# Interface substitutions in a minibinder designed against FliW

The starting design is a helical minibinder of 63 residues, modelled with its first helix lying along a largely hydrophobic surface of the flagellar assembly protein FliW from Anaerovorax. All structures and changes in binding described here are computed predictions, not laboratory measurements.

Target sequence: MKVNTKYFGELEINTEEVLSFTEGLFGFESEKQFILIRFDDDTILCLQSLKESELAFIVMNPFHLFPNYTPMLSNSELQDLDATTSTDLFYYVIAVIHEPFQNTTINLKCPIAVNPEKKKAKQVILENSNYAMRETIVSVEEKEGLSCSY

Starting binder sequence: PLSPEERMFLRILVKIQMLLARAKGGRKSPEERREEAREIIAEYGDPEMQRESDEMWDEFFRR

Binder Ile12, Ile16, Leu19 and Leu20 cover target strand residues Ile44, Ile58 and Met60 and nearby loops. Binder Lys15 forms salt bridges with target Asp40 and Asp41, while the second helix meets target Phe101 and Gln102. Each binder mutant is compared with the template, the best design so far, which is replaced only where stated.

## Helix 1 and the hydrophobic surface

Changing leucine 13 to glutamate together with methionine 18 to phenylalanine is predicted to be strongly deleterious. The original residues contact target Phe101 and Phe39, respectively, and the mutant cannot be placed reliably. A carboxylate is a poor partner for an aromatic face, but this pair does not isolate its effect.

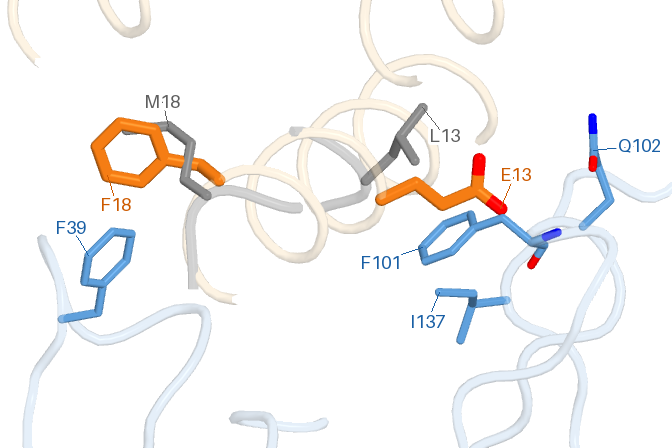
Leucine 13 to glutamate and methionine 18 to phenylalanine, overlaid on the template pose, with old side chains gray, new ones orange and target Phe39, Phe101, Gln102 and Ile137 blue. The close-ups each come from a single predicted structure, whose polar contacts are dashed; the discussion ignores those that don't recur across predictions.

Substituting leucine 20 to asparagine is predicted to be severely damaging. Leucine rests on target Ile58, whereas the mutant has no dependable binding mode, probably because a polar amide suits this nonpolar site poorly.

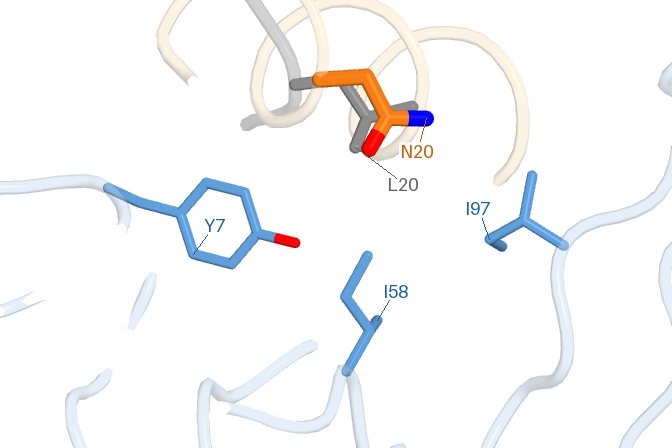
Leucine 20 to asparagine, with target Tyr7, Ile58 and Ile97.

Alone, methionine 18 to phenylalanine is predicted to be strongly deleterious. Methionine lies against target Phe39, and a rigid ring may not fit where its flexible chain does. Placement is again uncertain, so this substitution could suffice to explain the double mutant.

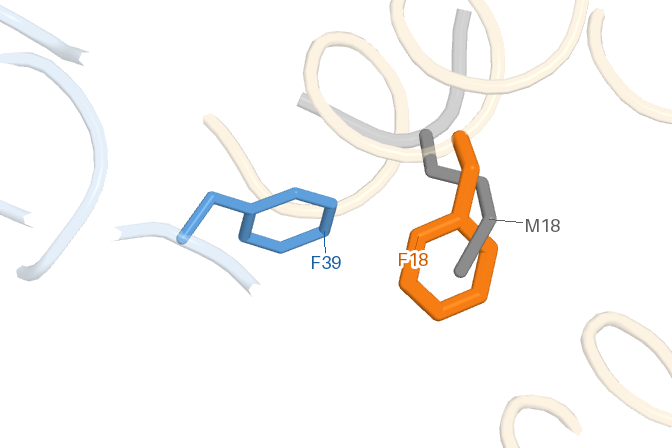
Methionine 18 to phenylalanine, overlaid on the template pose beside target Phe39.

With arginine 22 to asparagine, the modelled interface deteriorates. Asparagine keeps the hydrogen bond to the backbone of target Tyr7 but loses the packing against Tyr7, Phe8 and Phe39, suggesting that arginine's long side chain matters in its own right.

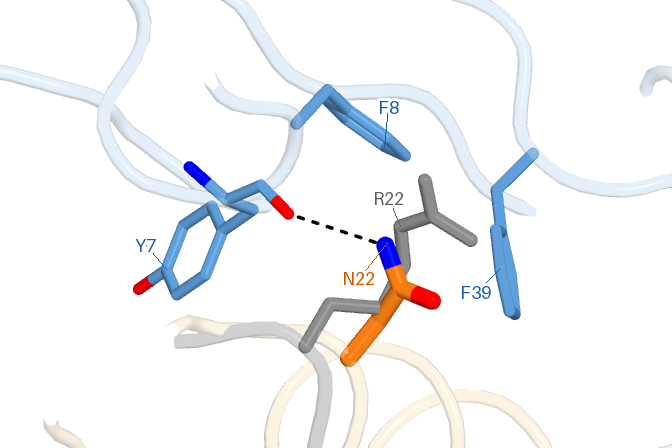
Arginine 22 to asparagine, with target Tyr7, Phe8 and Phe39.

## The helix 2 flank

Shortening isoleucine 40 to valine is predicted to be neutral. Valine still touches target Gln102 but no longer reaches Phe101, a contact that appears dispensable. The template keeps isoleucine.

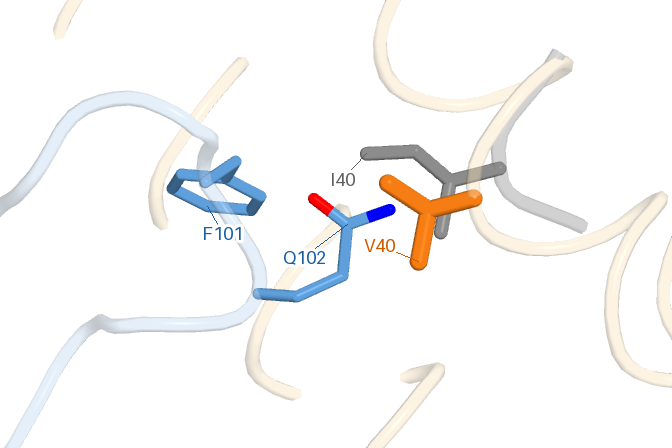
Isoleucine 40 to valine, with target Phe101 and Gln102.

The tyrosine 44 to methionine substitution is predicted to be damaging. Tyrosine only grazes target Val138, and methionine makes no persistent contact. Binder Ile16 also loses target Ile97, so the cost may be indirect.

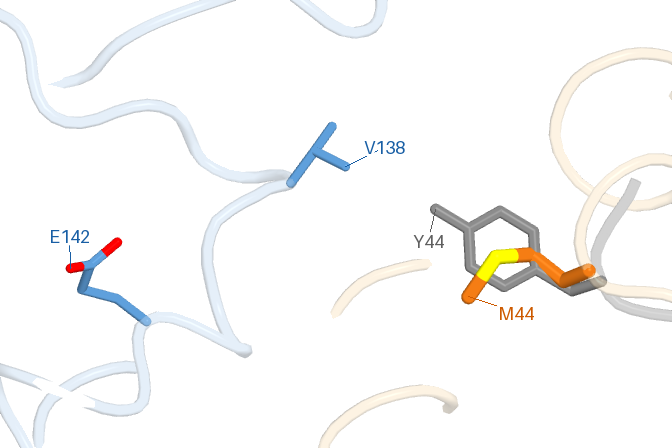
Tyrosine 44 to methionine, with target Val138 and Glu142.

## The binder's terminal regions

Changing methionine 8 to leucine is predicted to be beneficial. Leucine retains target Leu65 and adds His64, suggesting that its branched shape fits this short target helix better. Elsewhere, binder Lys15, Tyr44 and Phe60 gain contacts with target Phe39, Glu142 and Phe8, respectively. This mutant becomes the template.

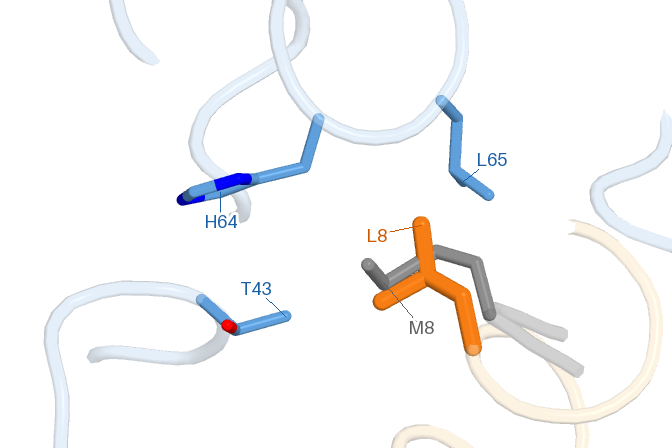
Methionine 8 to leucine, with target Thr43, His64 and Leu65.

When serine 3 to lysine accompanies phenylalanine 60 to tryptophan, the modelled interface deteriorates sharply. Serine's hydrogen bond to target Glu141 and phenylalanine's packing against target Phe8 disappear, neither replacement finds a stable partner, and the binder shifts. The two effects cannot be separated.

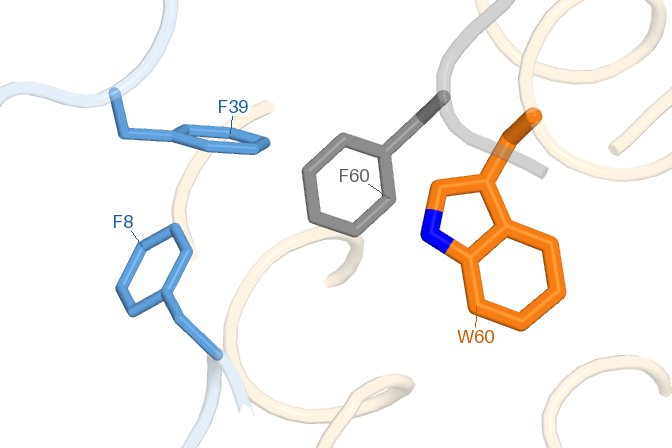
Phenylalanine 60 to tryptophan, with target Phe8 and Phe39.

Converting phenylalanine 9 to glutamate is predicted to be advantageous. Glutamate gives up target Phe101 but stays against Ile137 and Val138, and hydrogen bonds to the backbone and side chain of Ser139. This loop seems to suit a nonpolar stem with a polar tip. Binder Glu5 and Glu6 also cease to sit near the like charge of target Glu141. Glu9 joins Leu8 in the template.

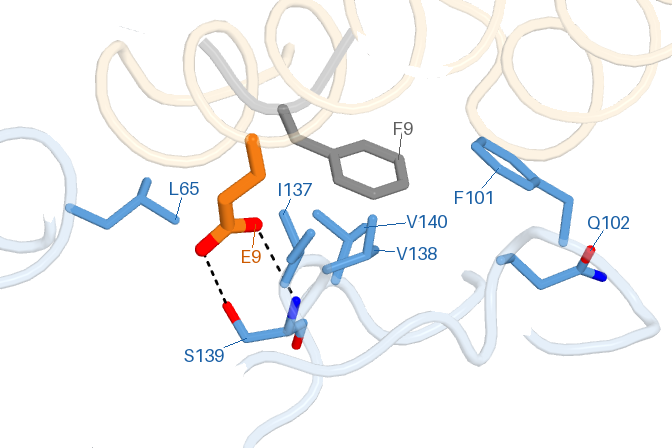
Phenylalanine 9 to glutamate, with target Leu65, Phe101 and the Ile137–Val140 segment.

## The target's aromatic residues and C-terminal loop

Together, glutamine 17 to threonine and glutamate 36 to methionine are predicted to be highly damaging. Both positions still touch target Phe101, and a like charge near target Glu99 is removed. However, binder Lys28 loses its salt bridge to Glu99, and binder Leu20 and Arg22 lose packing against target Ile97 and Tyr7. These losses may contribute, but cannot be assigned to either substitution.

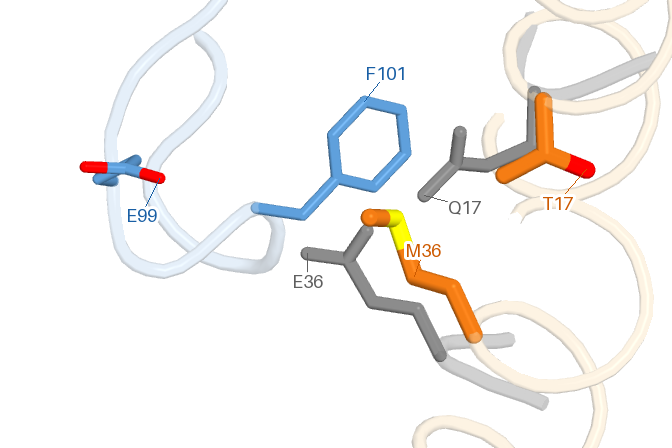
Glutamine 17 to threonine and glutamate 36 to methionine, with target Glu99 and Phe101.

Changing arginine 22 to lysine is predicted to be deleterious. Of the three target aromatics, lysine keeps only Phe8, and the backbone hydrogen bond to Tyr7 is lost. Taken with the asparagine mutant, this suggests that the site favors arginine's combination of reach, flat packing surface and hydrogen bonding.

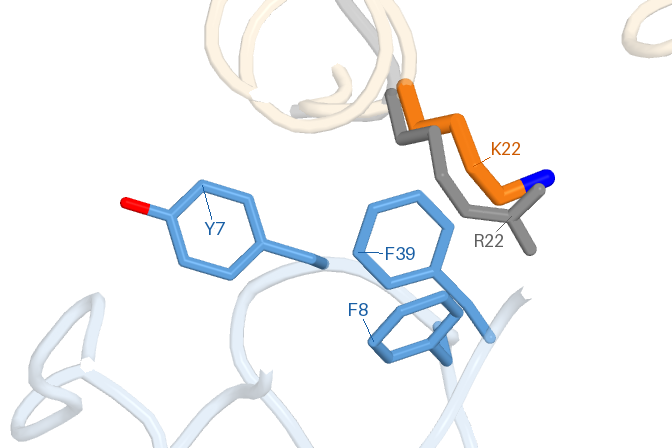
Arginine 22 to lysine, with target Tyr7, Phe8 and Phe39.

On changing glutamate 9 to valine, the modelled interface deteriorates. Valine contacts target Leu65, Ile137 and Val138 but, like the original phenylalanine, offers Ser139 no hydrogen bonds. Both comparisons point to those bonds as glutamate's likely advantage.

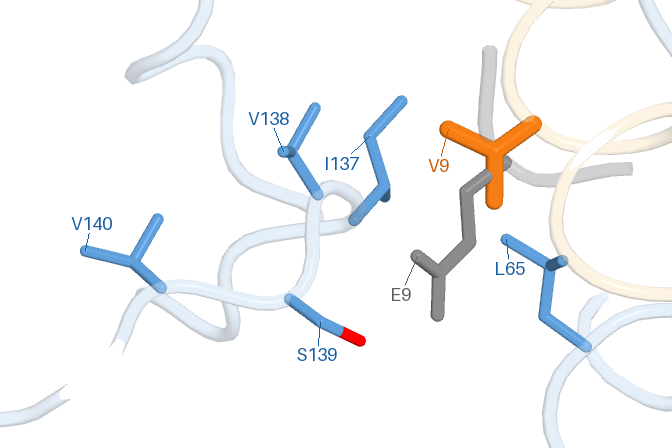
Glutamate 9 to valine, with target Leu65, Ile137, Val138 and Ser139.

The glutamine 17 to phenylalanine substitution is predicted to be strongly deleterious. Either residue touches target Phe101, but contacts rearrange elsewhere. Despite some gains, binder Leu8, Leu13 and Ile16 lose target His64, Ile137 and Ile58, respectively, so the ring may disturb how the helix sits.

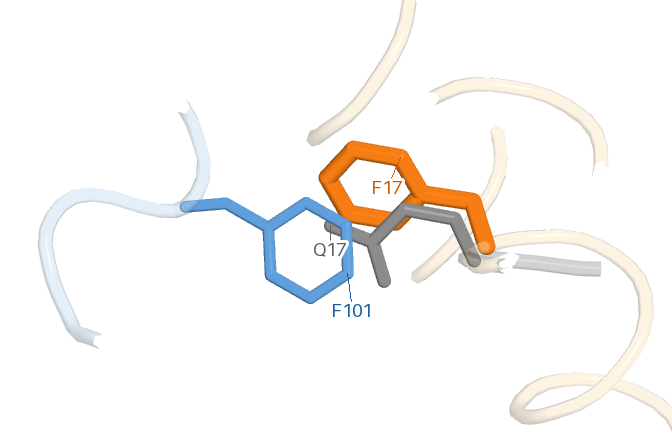
Glutamine 17 to phenylalanine, with target Phe101.

Enlarging leucine 13 to tyrosine is predicted to be severely damaging. Leucine bridges target Phe101, Ile137 and Val138. Tyrosine keeps Phe101 but trades the others for Leu146 and Ser147, hydrogen bonding to the latter's backbone. The binder shifts, suggesting that the ring is too bulky for the original site.

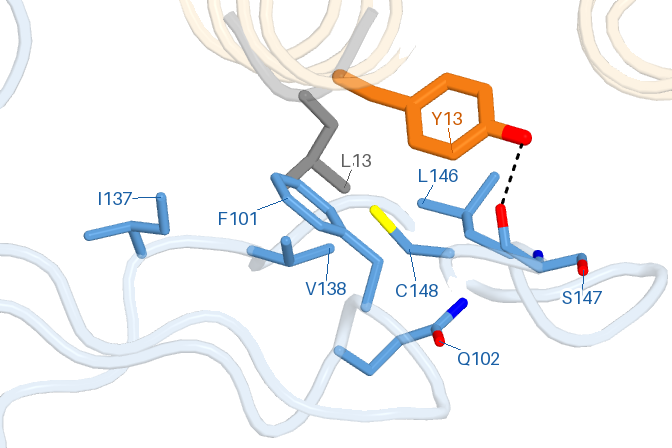
Leucine 13 to tyrosine, with target Phe101, Ile137, Val138, Leu146 and Ser147.

With leucine 13 to phenylalanine, the modelled interface also deteriorates greatly. Target Ile137 and Val138 are again lost, leaving Phe101. Since phenylalanine has no hydroxyl, the ring's size or shape is the likelier problem in both aromatic mutants.

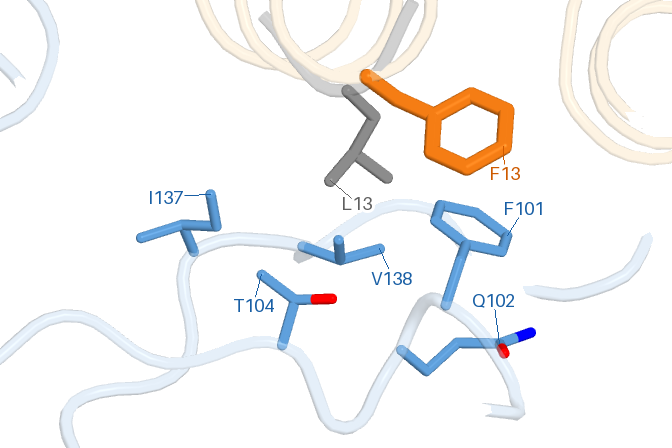
Leucine 13 to phenylalanine, with target Phe101, Gln102, Ile137 and Val138.

## The acidic edges of the site

Substituting lysine 28 to isoleucine is predicted to be strongly deleterious. The salt bridge from this binder loop to target Glu99 is removed, and no reliable arrangement of the complex emerges. The charge pair may be an anchor, although a β-branched residue could also distort the loop.

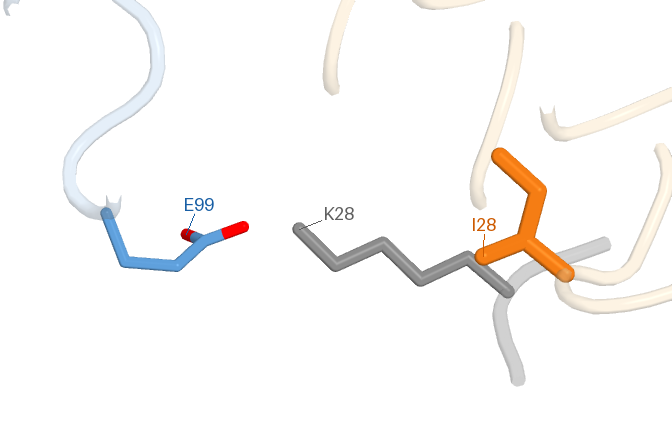
Lysine 28 to isoleucine, overlaid on the template pose beside target Glu99.

The charge reversal of glutamate 36 to arginine is predicted to be highly damaging. A salt bridge replaces the like-charge pairing with target Glu99, but packing against target Phe101 is lost, as is the hydrogen bond from binder Arg22 to target Tyr7. These contacts do not readily explain so large an effect.

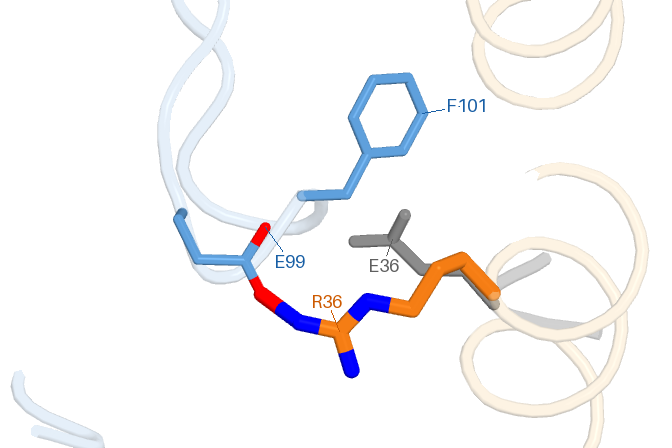
Glutamate 36 to arginine, with target Glu99 and Phe101.

When glutamate 6 to lysine accompanies alanine 37 to serine, the modelled interface improves. Where glutamate touches target Val140, lysine hydrogen bonds to the backbone and side chain of target Ser139 and lies against Glu141, forming a salt bridge. Binder position 37 has no lasting target contact before or after. Lysine is the more plausible contributor, but neither substitution is tested alone. Both enter the template.

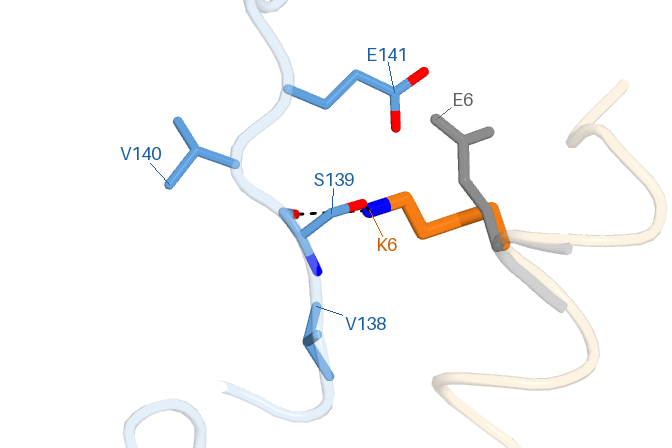
Glutamate 6 to lysine, with target Val138, Ser139, Val140 and Glu141.

## The pocket beside the target's strands

Changing leucine 19 to isoleucine is predicted to be tolerated, with no clear gain. Isoleucine keeps target Tyr7, Phe39 and Ile58 and exchanges Phe8 for Ile44, apparently an even trade of hydrophobic contacts. The template retains leucine.

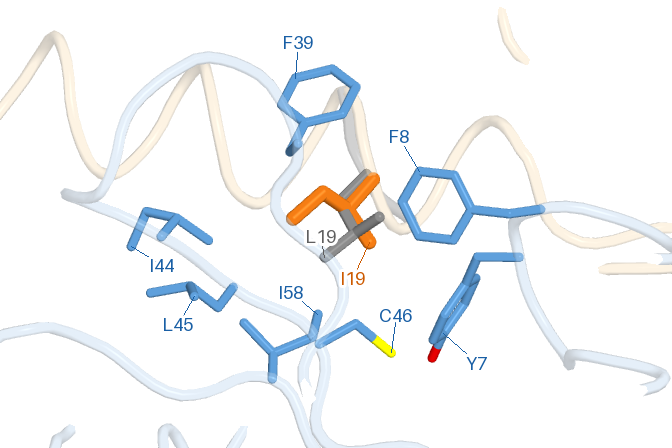
Leucine 19 to isoleucine, with target Tyr7, Phe8, Phe39, Ile44 and Ile58.

## The whole interface

The best design combines methionine 8 to leucine, phenylalanine 9 to glutamate, glutamate 6 to lysine and alanine 37 to serine. Its interface is confidently modelled and predicted to be far better than the starting one.

Final binder sequence: PLSPEKRLELRILVKIQMLLARAKGGRKSPEERREESREIIAEYGDPEMQRESDEMWDEFFRR

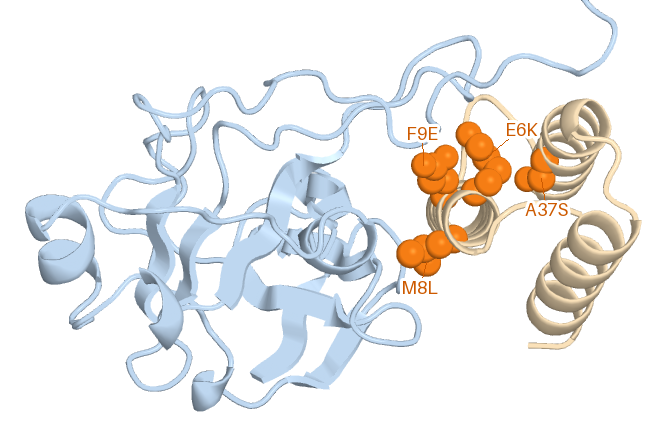
The final complex, with the target pale blue, the binder pale orange and side chains that differ from the start as orange spheres.

The predictions favor a binder helix with an aliphatic face, formed by Leu8, Ile12, Leu13, Ile16, Leu19 and Leu20, with flexible Met18 beside target Phe39. Of these, positions 12 and 16 are supported by contacts alone. Around this face, they favor long polar side chains: binder Glu9 bonding to target Ser139, binder Arg22 spanning target Tyr7, Phe8 and Phe39, and binder Lys28 pairing with target Glu99. Binder Lys6 and Lys15 also meet target acids, although neither is tested individually.

Conservative aliphatic exchanges appear tolerated at binder positions 19 and 40. The predictions disfavor aromatic rings at 13, 17 and 18, a polar amide at 20, hydrophobic residues at 9 and 28, shorter side chains at 22 and methionine at 44. They also favor keeping binder Glu36 over arginine, a reminder that a new salt bridge need not improve the interface as a whole.